# Designing a minibinder against a bacterial DUF2087 protein

A helical leucine, flanked by an alanine and an aspartate, lies in the middle of this site, with several lysines and an arginine around it. The target is a bacterial DUF2087 domain-containing protein, and the binder has 94 residues. All structures and outcomes here are computed, and none has been checked experimentally.

Target: MPQLNLDDIPVAEQESILRAFFKEGPDGPLQSYPAQDKKKFVVLVQIAKMFELGTTYKALDVNLKIKSRFEDVATLRRDLIEFGLFERTPDGKEYRRLI

Starting binder: NKEMMKLLDKLQKAIEERKDDEEFALKFESLILDLAEEVISVAGGSSKDYVEALMDKIYELYDNLVEFEGDPSEELIEEMKKIVEELKEIVENQ

Predicted starting complex, target first:
Amino acid sequence: MPQLNLDDIPVAEQESILRAFFKEGPDGPLQSYPAQDKKKFVVLVQIAKMFELGTTYKALDVNLKIKSRFEDVATLRRDLIEFGLFERTPDGKEYRRLI
Amino acid sequence: NKEMMKLLDKLQKAIEERKDDEEFALKFESLILDLAEEVISVAGGSSKDYVEALMDKIYELYDNLVEFEGDPSEELIEEMKKIVEELKEIVENQ
């Protein structure tokens, strides 16, 4: 899987994506989840900002914060791991923000 | 609390009607999140000991679901059923 990096996406494009998917502002609800991986990454980075970098959270707490932004928690939680923004313990009970 | 009891009844029903483990886990997780949100929504108007007792059990319930997702077993189903029953008792005794 290719590594995605925000620095490789022009700032104007990042801002355009955020406006399109967070209609009530970057800290508000996510309206829909993008189909394209570049757009997913920009959206997921914005979601990850709810969490302190390097801090470990219980899985339930992660899910409640995600639910405040988007109803399909399972999709966002899975992709936060797959895109490398979070890691989780082998038992799945704790999550840690990486980027 | 009538909304909490409705959610707890749905959790109990999801266990009873379980056919597929993946479908069960998704539905059960969604109900747990709804229950946690309901407890949080009434926290300001409820005793801290009551809210804490509920949330401690909800964390325990969720941890069992996570374990079930990784390694399904009837033992974990019975434990989750027991925790739902304990939650119902806490809500009923308020």

The binder meets the target with its second and third helices. Each design is compared with the working design, meaning the best one so far.

## 1. L33V, D63W, E67R

The predicted effect of L33V, D63W and E67R is a large reduction in binding. Binder L33 normally rests against target N63, L64, K67 and V73, while binder D63 and E67 meet target K93. No reliable pose emerges. Valine may be too short, and arginine could repel the lysine.

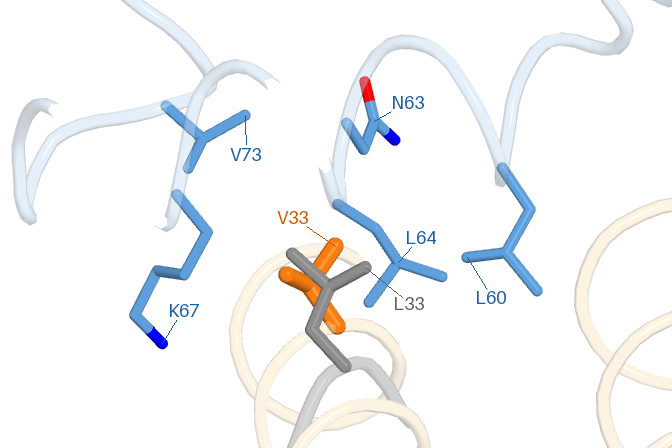
L33V beside target N63, L64, K67 and V73, with the old side chain gray, the new one orange and target residues blue. Only one of the repeated predictions is pictured each time, with dashes for its possible hydrogen bonds; the text goes by what most predictions agree on, which may be fewer bonds.

## 2. E29H, Y62N, D63I, V66I

Given E29H, Y62N, D63I and V66I, the binder will likely bind much worse. These mutations remove the acid paired with target R77 and the ring lying on target A59 and L60, and alter the contacts at target G92 and K93. The complex is too uncertain to show which matters.

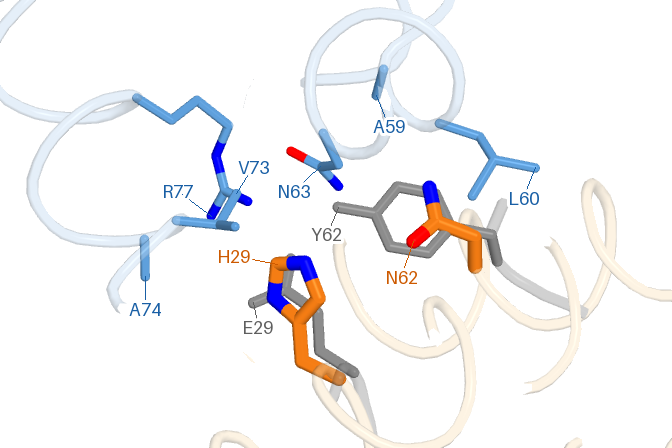
Y62N and E29H near target A59, L60, N63 and R77.

## 3. L26W, E29A, L33F

Together, L26W, E29A and L33F disfavor predicted binding. Binder position 26 stays off the target, and A29 gives up the salt bridge to target R77. F33 touches target L60, N63 and K67 but misses L64 and V73, suggesting that a flat ring fits less well than leucine. Binder D34 also loses its bridge to target K67.

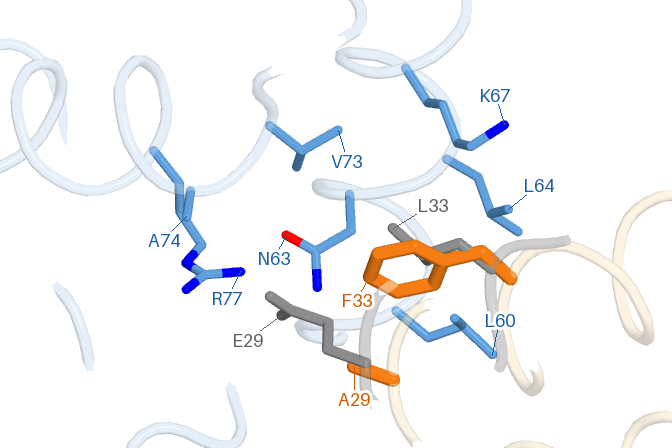
L33F and E29A near target L60, L64, K67 and R77.

## 4. E37M, Y62M, D63N

With E37M, Y62M and D63N, predicted affinity rises, and this becomes the working design. Binder M37 still lies against target K67, although the salt bridges from positions 34 and 37 disappear. M62 keeps target A59 and L60 without tyrosine's hydrogen bonds to target N63 and R77, and binder N63 retains the K93 contact.

Binder I58 now reaches target L60, and V66 reaches target K93. Flexible methionines may let the helices settle closer, though no single mutation can take the credit.

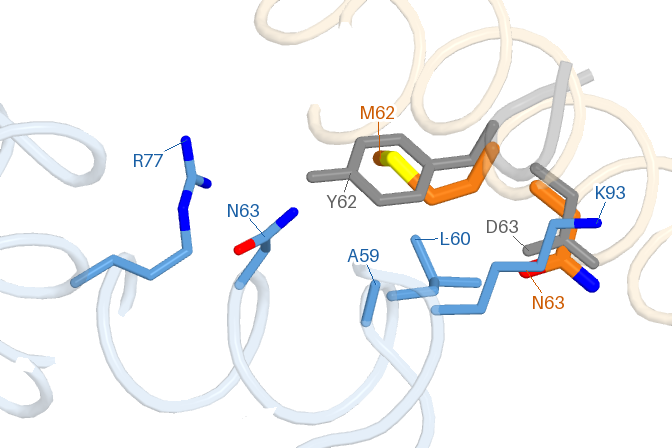
Y62M and D63N near target A59, L60, N63, R77 and K93.

## 5. S30E, A36V, Y59F, V66S

Carrying S30E, A36V, Y59F and V66S, the binder is expected to grip far worse. There is no dependable pose to inspect. Phenylalanine lacks the hydroxyl with which binder Y59 may hydrogen-bond to target D61. Valine could crowd target L64 at position 36, and serine offers target G92 and K93 less nonpolar surface.

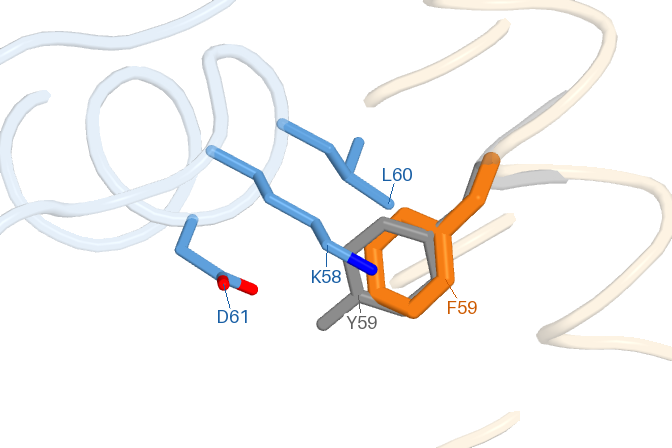
Y59F laid onto the earlier pose, beside target K58, L60 and D61.

## 6. M62I, N63D, V66Q, E67Q

The computed effect of M62I, N63D, V66Q and E67Q is a steep drop in binding. Binder I62 keeps target L60 but loses A59, Q66 only grazes the surface, and Q67 lets go of target K93. Binder I58 and Y59 lose target L60 and K58, respectively. New salt bridges, from binder D63 to target K93 and D34 to target K67, apparently cannot offset the thinner packing.

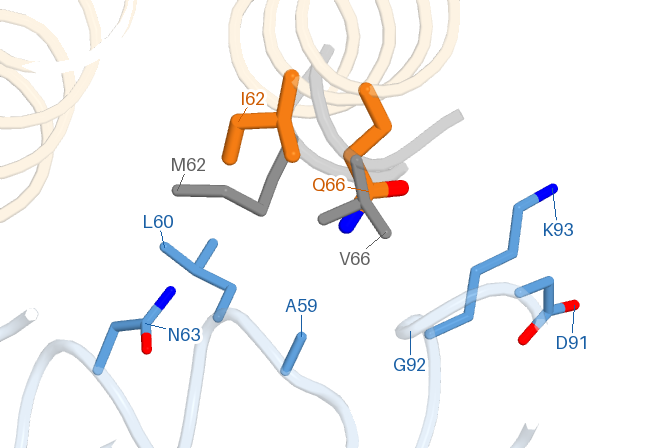
V66Q and M62I near target A59, L60, G92 and K93.

## 7. S30Y, M55L, I58A, M62I

If the binder receives S30Y, M55L, I58A and M62I, it will likely bind far worse. Binder positions 55, 58 and 62 all border target L60, so changing them together may open up that hydrophobic patch. Tyrosine also adds bulk where S30 skimmed target K67. Without a trustworthy pose, both explanations are tentative.

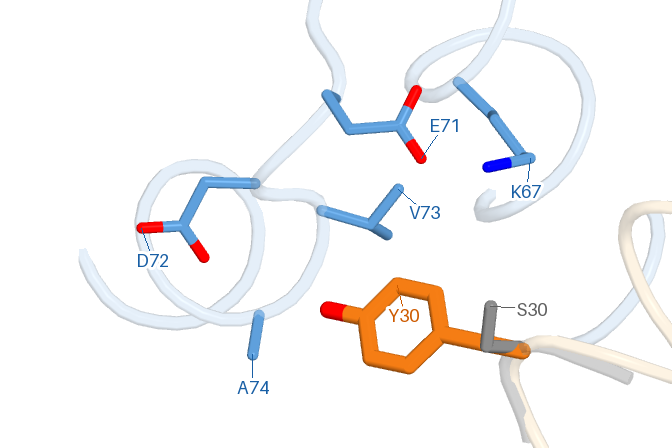
S30Y near target K67, E71, D72, V73 and A74.

## 8. L33Y, Y59M, V66A

L33Y, Y59M and V66A within the binding region strongly disfavor modelled binding. The binder finds no convincing placement. It loses the leucine against target N63 and L64, the tyrosine spanning target K58, L60 and D61, and part of the side chain against target G92 and K93.

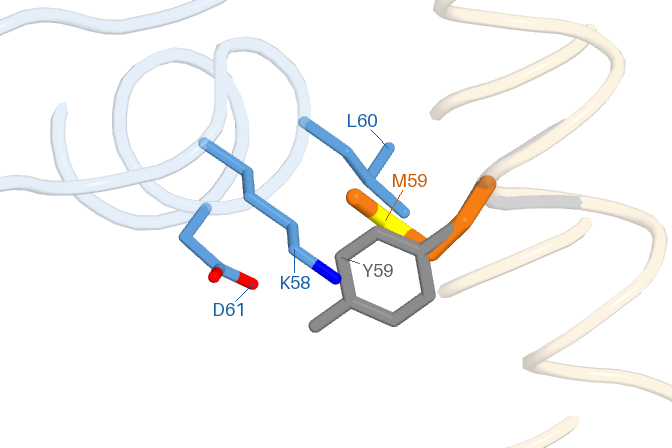
Y59M laid onto the earlier pose, beside target K58, L60 and D61.

## 9. A36R, M62K

Once A36R and M62K go in, predicted affinity falls sharply. Binder A36 sat against target L64, and M62 against target A59 and L60. Both mutations bring positive charge to nonpolar contacts on a lysine-rich face, which may explain why the pose becomes unreliable.

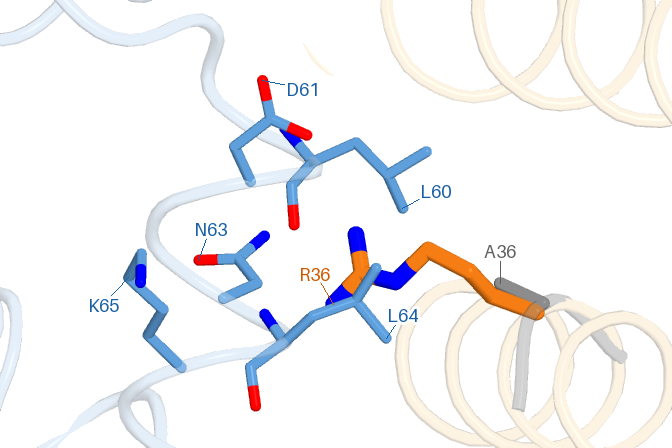
A36R laid onto the earlier pose, near target L60, D61, L64 and K65.

## 10. E29K, L33K, Y59R, V66Y

With E29K, L33K, Y59R and V66Y, the modelled grip is much weaker. Binder E29 had paired with target R77 and hydrogen-bonded to target N63, so lysine reverses a matched charge. Two more positive side chains replace the packing residues L33 and Y59. Repulsion and lost packing are plausible, but no firm pose shows either.

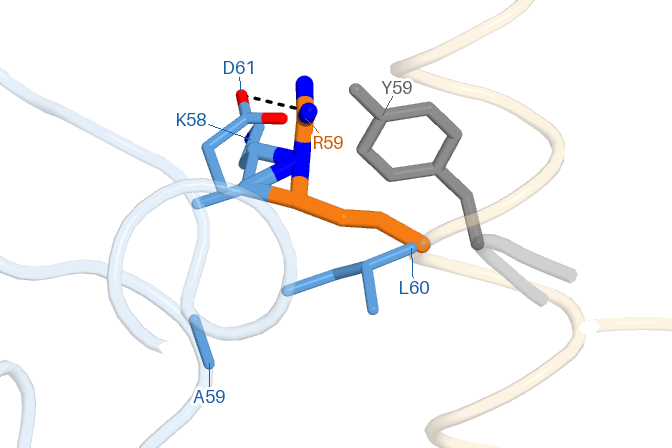
Y59R near target K58, A59, L60 and D61.

## 11. G45Q, G70F

The expected effect of G45Q and G70F is reduced binding. Neither glycine held a lasting target contact. Binder Q45, in a loop, still has none, while F70 on the third helix just brushes target P90. Binder E29 loses its hydrogen bond to target N63, but the contacts offer little further explanation.

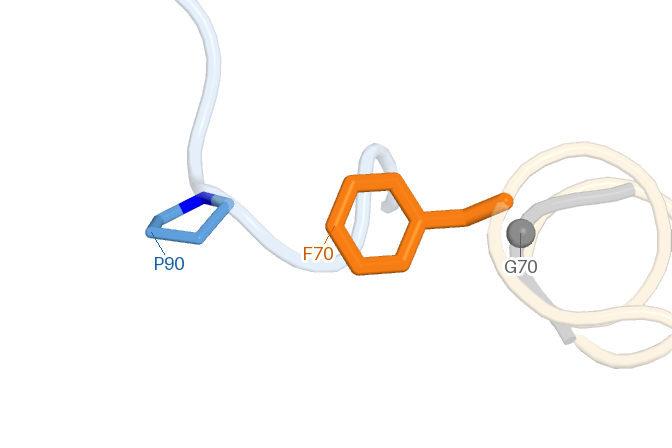
G70F beside target P90.

## 12. Y50Q, M62N, E67D

Give the binder Y50Q, M62N and E67D, and it is predicted to bind far worse. Position 50 remains away from the target, while polar N62 abandons target A59 and L60. The binder shifts: its D67 pairs with target R77 and R88 rather than K93, and its I58 leaves target L60. Further salt bridges form with target K58 and K67, yet seem a poor substitute for the lost packing.

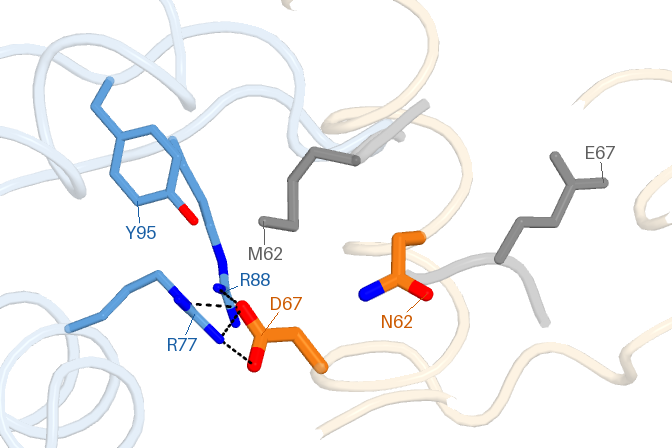
E67D and M62N, with the old binder laid onto the new pose and target R77, R88 and Y95 drawn.

## 13. L33K, M37T, N63G

L33K, M37T and N63G weigh heavily against predicted binding, and the placement is uncertain. Lysine puts a charge where binder L33 met target L64. Threonine shortens the side chain reaching target K67, and glycine removes the one touching target K93, perhaps also loosening the third helix.

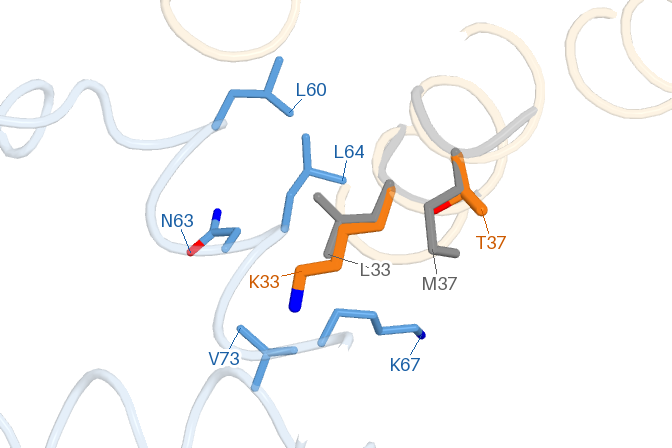
L33K and M37T laid onto the earlier pose, near target N63, L64, K67 and V73.

## 14. K10Q, A53G, N64T, F68Y

Through K10Q, A53G, N64T and F68Y, computed affinity rises, and all four join the working design. Position 10 is on the binder's first helix and the others are on its third. None touches the target consistently, before or after, and binder E29 loses its hydrogen bond to target N63. The contacts do not explain the gain.

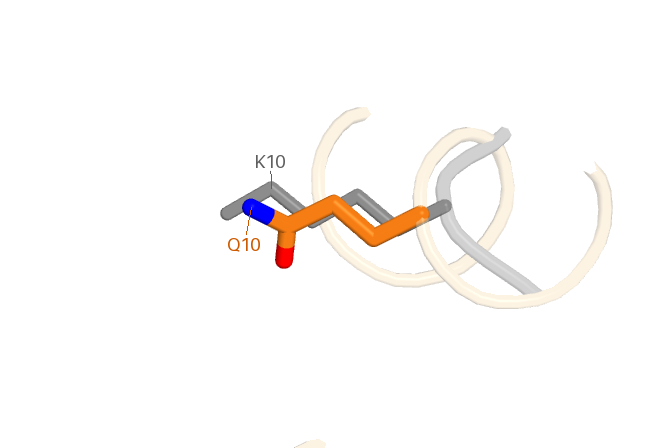
K10Q, with no target residue close enough to draw.

## 15. E29F, I32T, L33M

With E29F, I32T and L33M, the binder is expected to grip much worse. Binder F29 trades the bridge to target R77 for packing on target N63 and V73, and M33 keeps leucine's partners. However, T32 loses a faint contact with target L60, I58 also leaves L60, and V66 leaves target K93. The second helix's new shape may unseat the third.

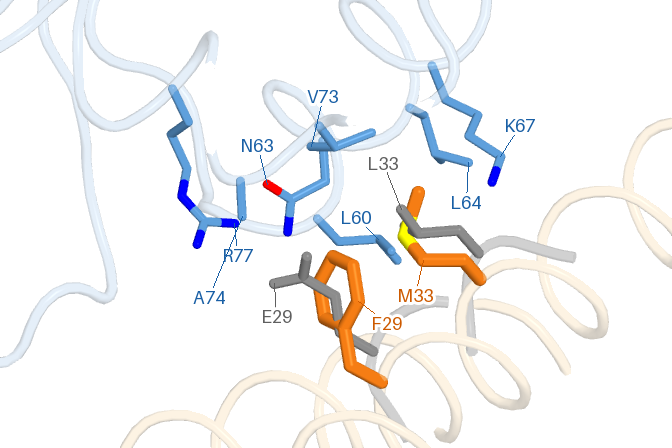
L33M and E29F near target N63, L64, K67, V73 and R77.

## 16. E29L, E67D

The predicted effect of E29L and E67D is an improvement, and both enter the working design. Binder L29 gives up the bridge to target R77 and rests against target N63. The shorter D67 keeps the salt bridge to target K93, although positions 66 and 67 stop packing against that lysine. Leucine may fit this spot particularly well, but its contribution is not isolated.

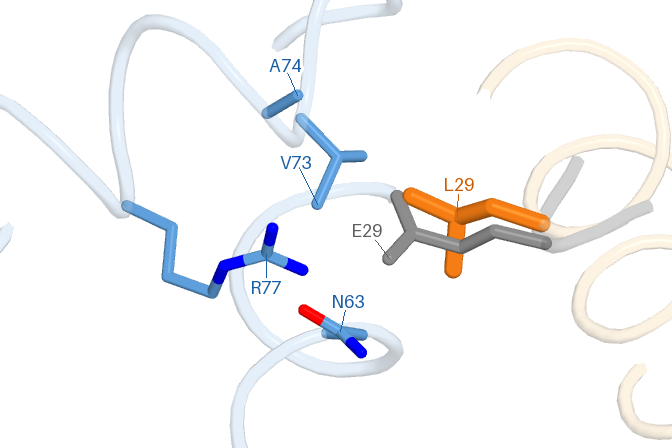
E29L near target N63, V73, A74 and R77.

## 17. L29V, L33F, D34E, E69F

Given L29V, L33F, D34E and E69F, the binder will likely bind far worse. Valine may fall short of target N63, and phenylalanine again replaces the leucine nestled among target N63, L64, K67 and V73. Binder D34 only skimmed target K67, and E69 had no stable contact. No credible pose is available to separate these effects.

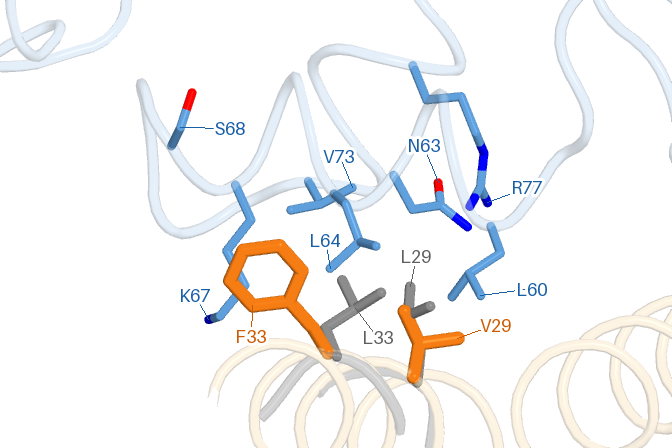
L33F and L29V laid onto the earlier pose, near target N63, L64, K67 and V73.

## What this target wants from a binder

Design 16 is the best overall, with a confidently modelled interface and far better predicted binding than the start. It carries K10Q, E29L, E37M, A53G, Y62M, D63N, N64T, E67D and F68Y.

Final binder: NKEMMKLLDQLQKAIEERKDDEEFALKFLSLILDLAMEVISVAGGSSKDYVEGLMDKIYELMNTLVDYEGDPSEELIEEMKKIVEELKEIVENQ

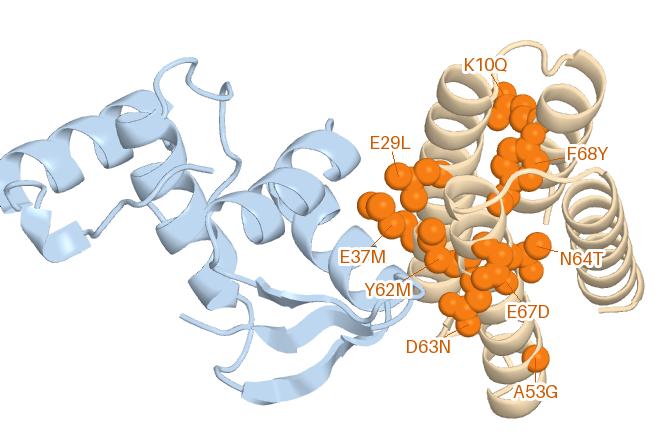
The whole final complex, with the target pale blue, the binder pale orange and side chains that differ from the start as orange spheres.

The predictions favor nonpolar packing around target L60 and L64, though every mutation came in a group, so individual preferences are inferences. On the binder's second helix, they favor leucine at 29 against target N63, leucine at 33 among target N63, L64, K67 and V73, a small alanine at 36 against target L64, and methionine at 37 along target K67.

On the third helix, they favor I58, Y59 and M62 around target L60, with the tyrosine hydrogen-bonded to target D61. Binder V66 covers target G92, while binder N63 and an acid at 67 engage target K93.

The predictions argue against adding positive charge to this face, putting polar or β-branched residues at 62, and replacing binder L33, A36, Y59 or V66. They also disfavor gaining salt bridges at the expense of packing around target L60.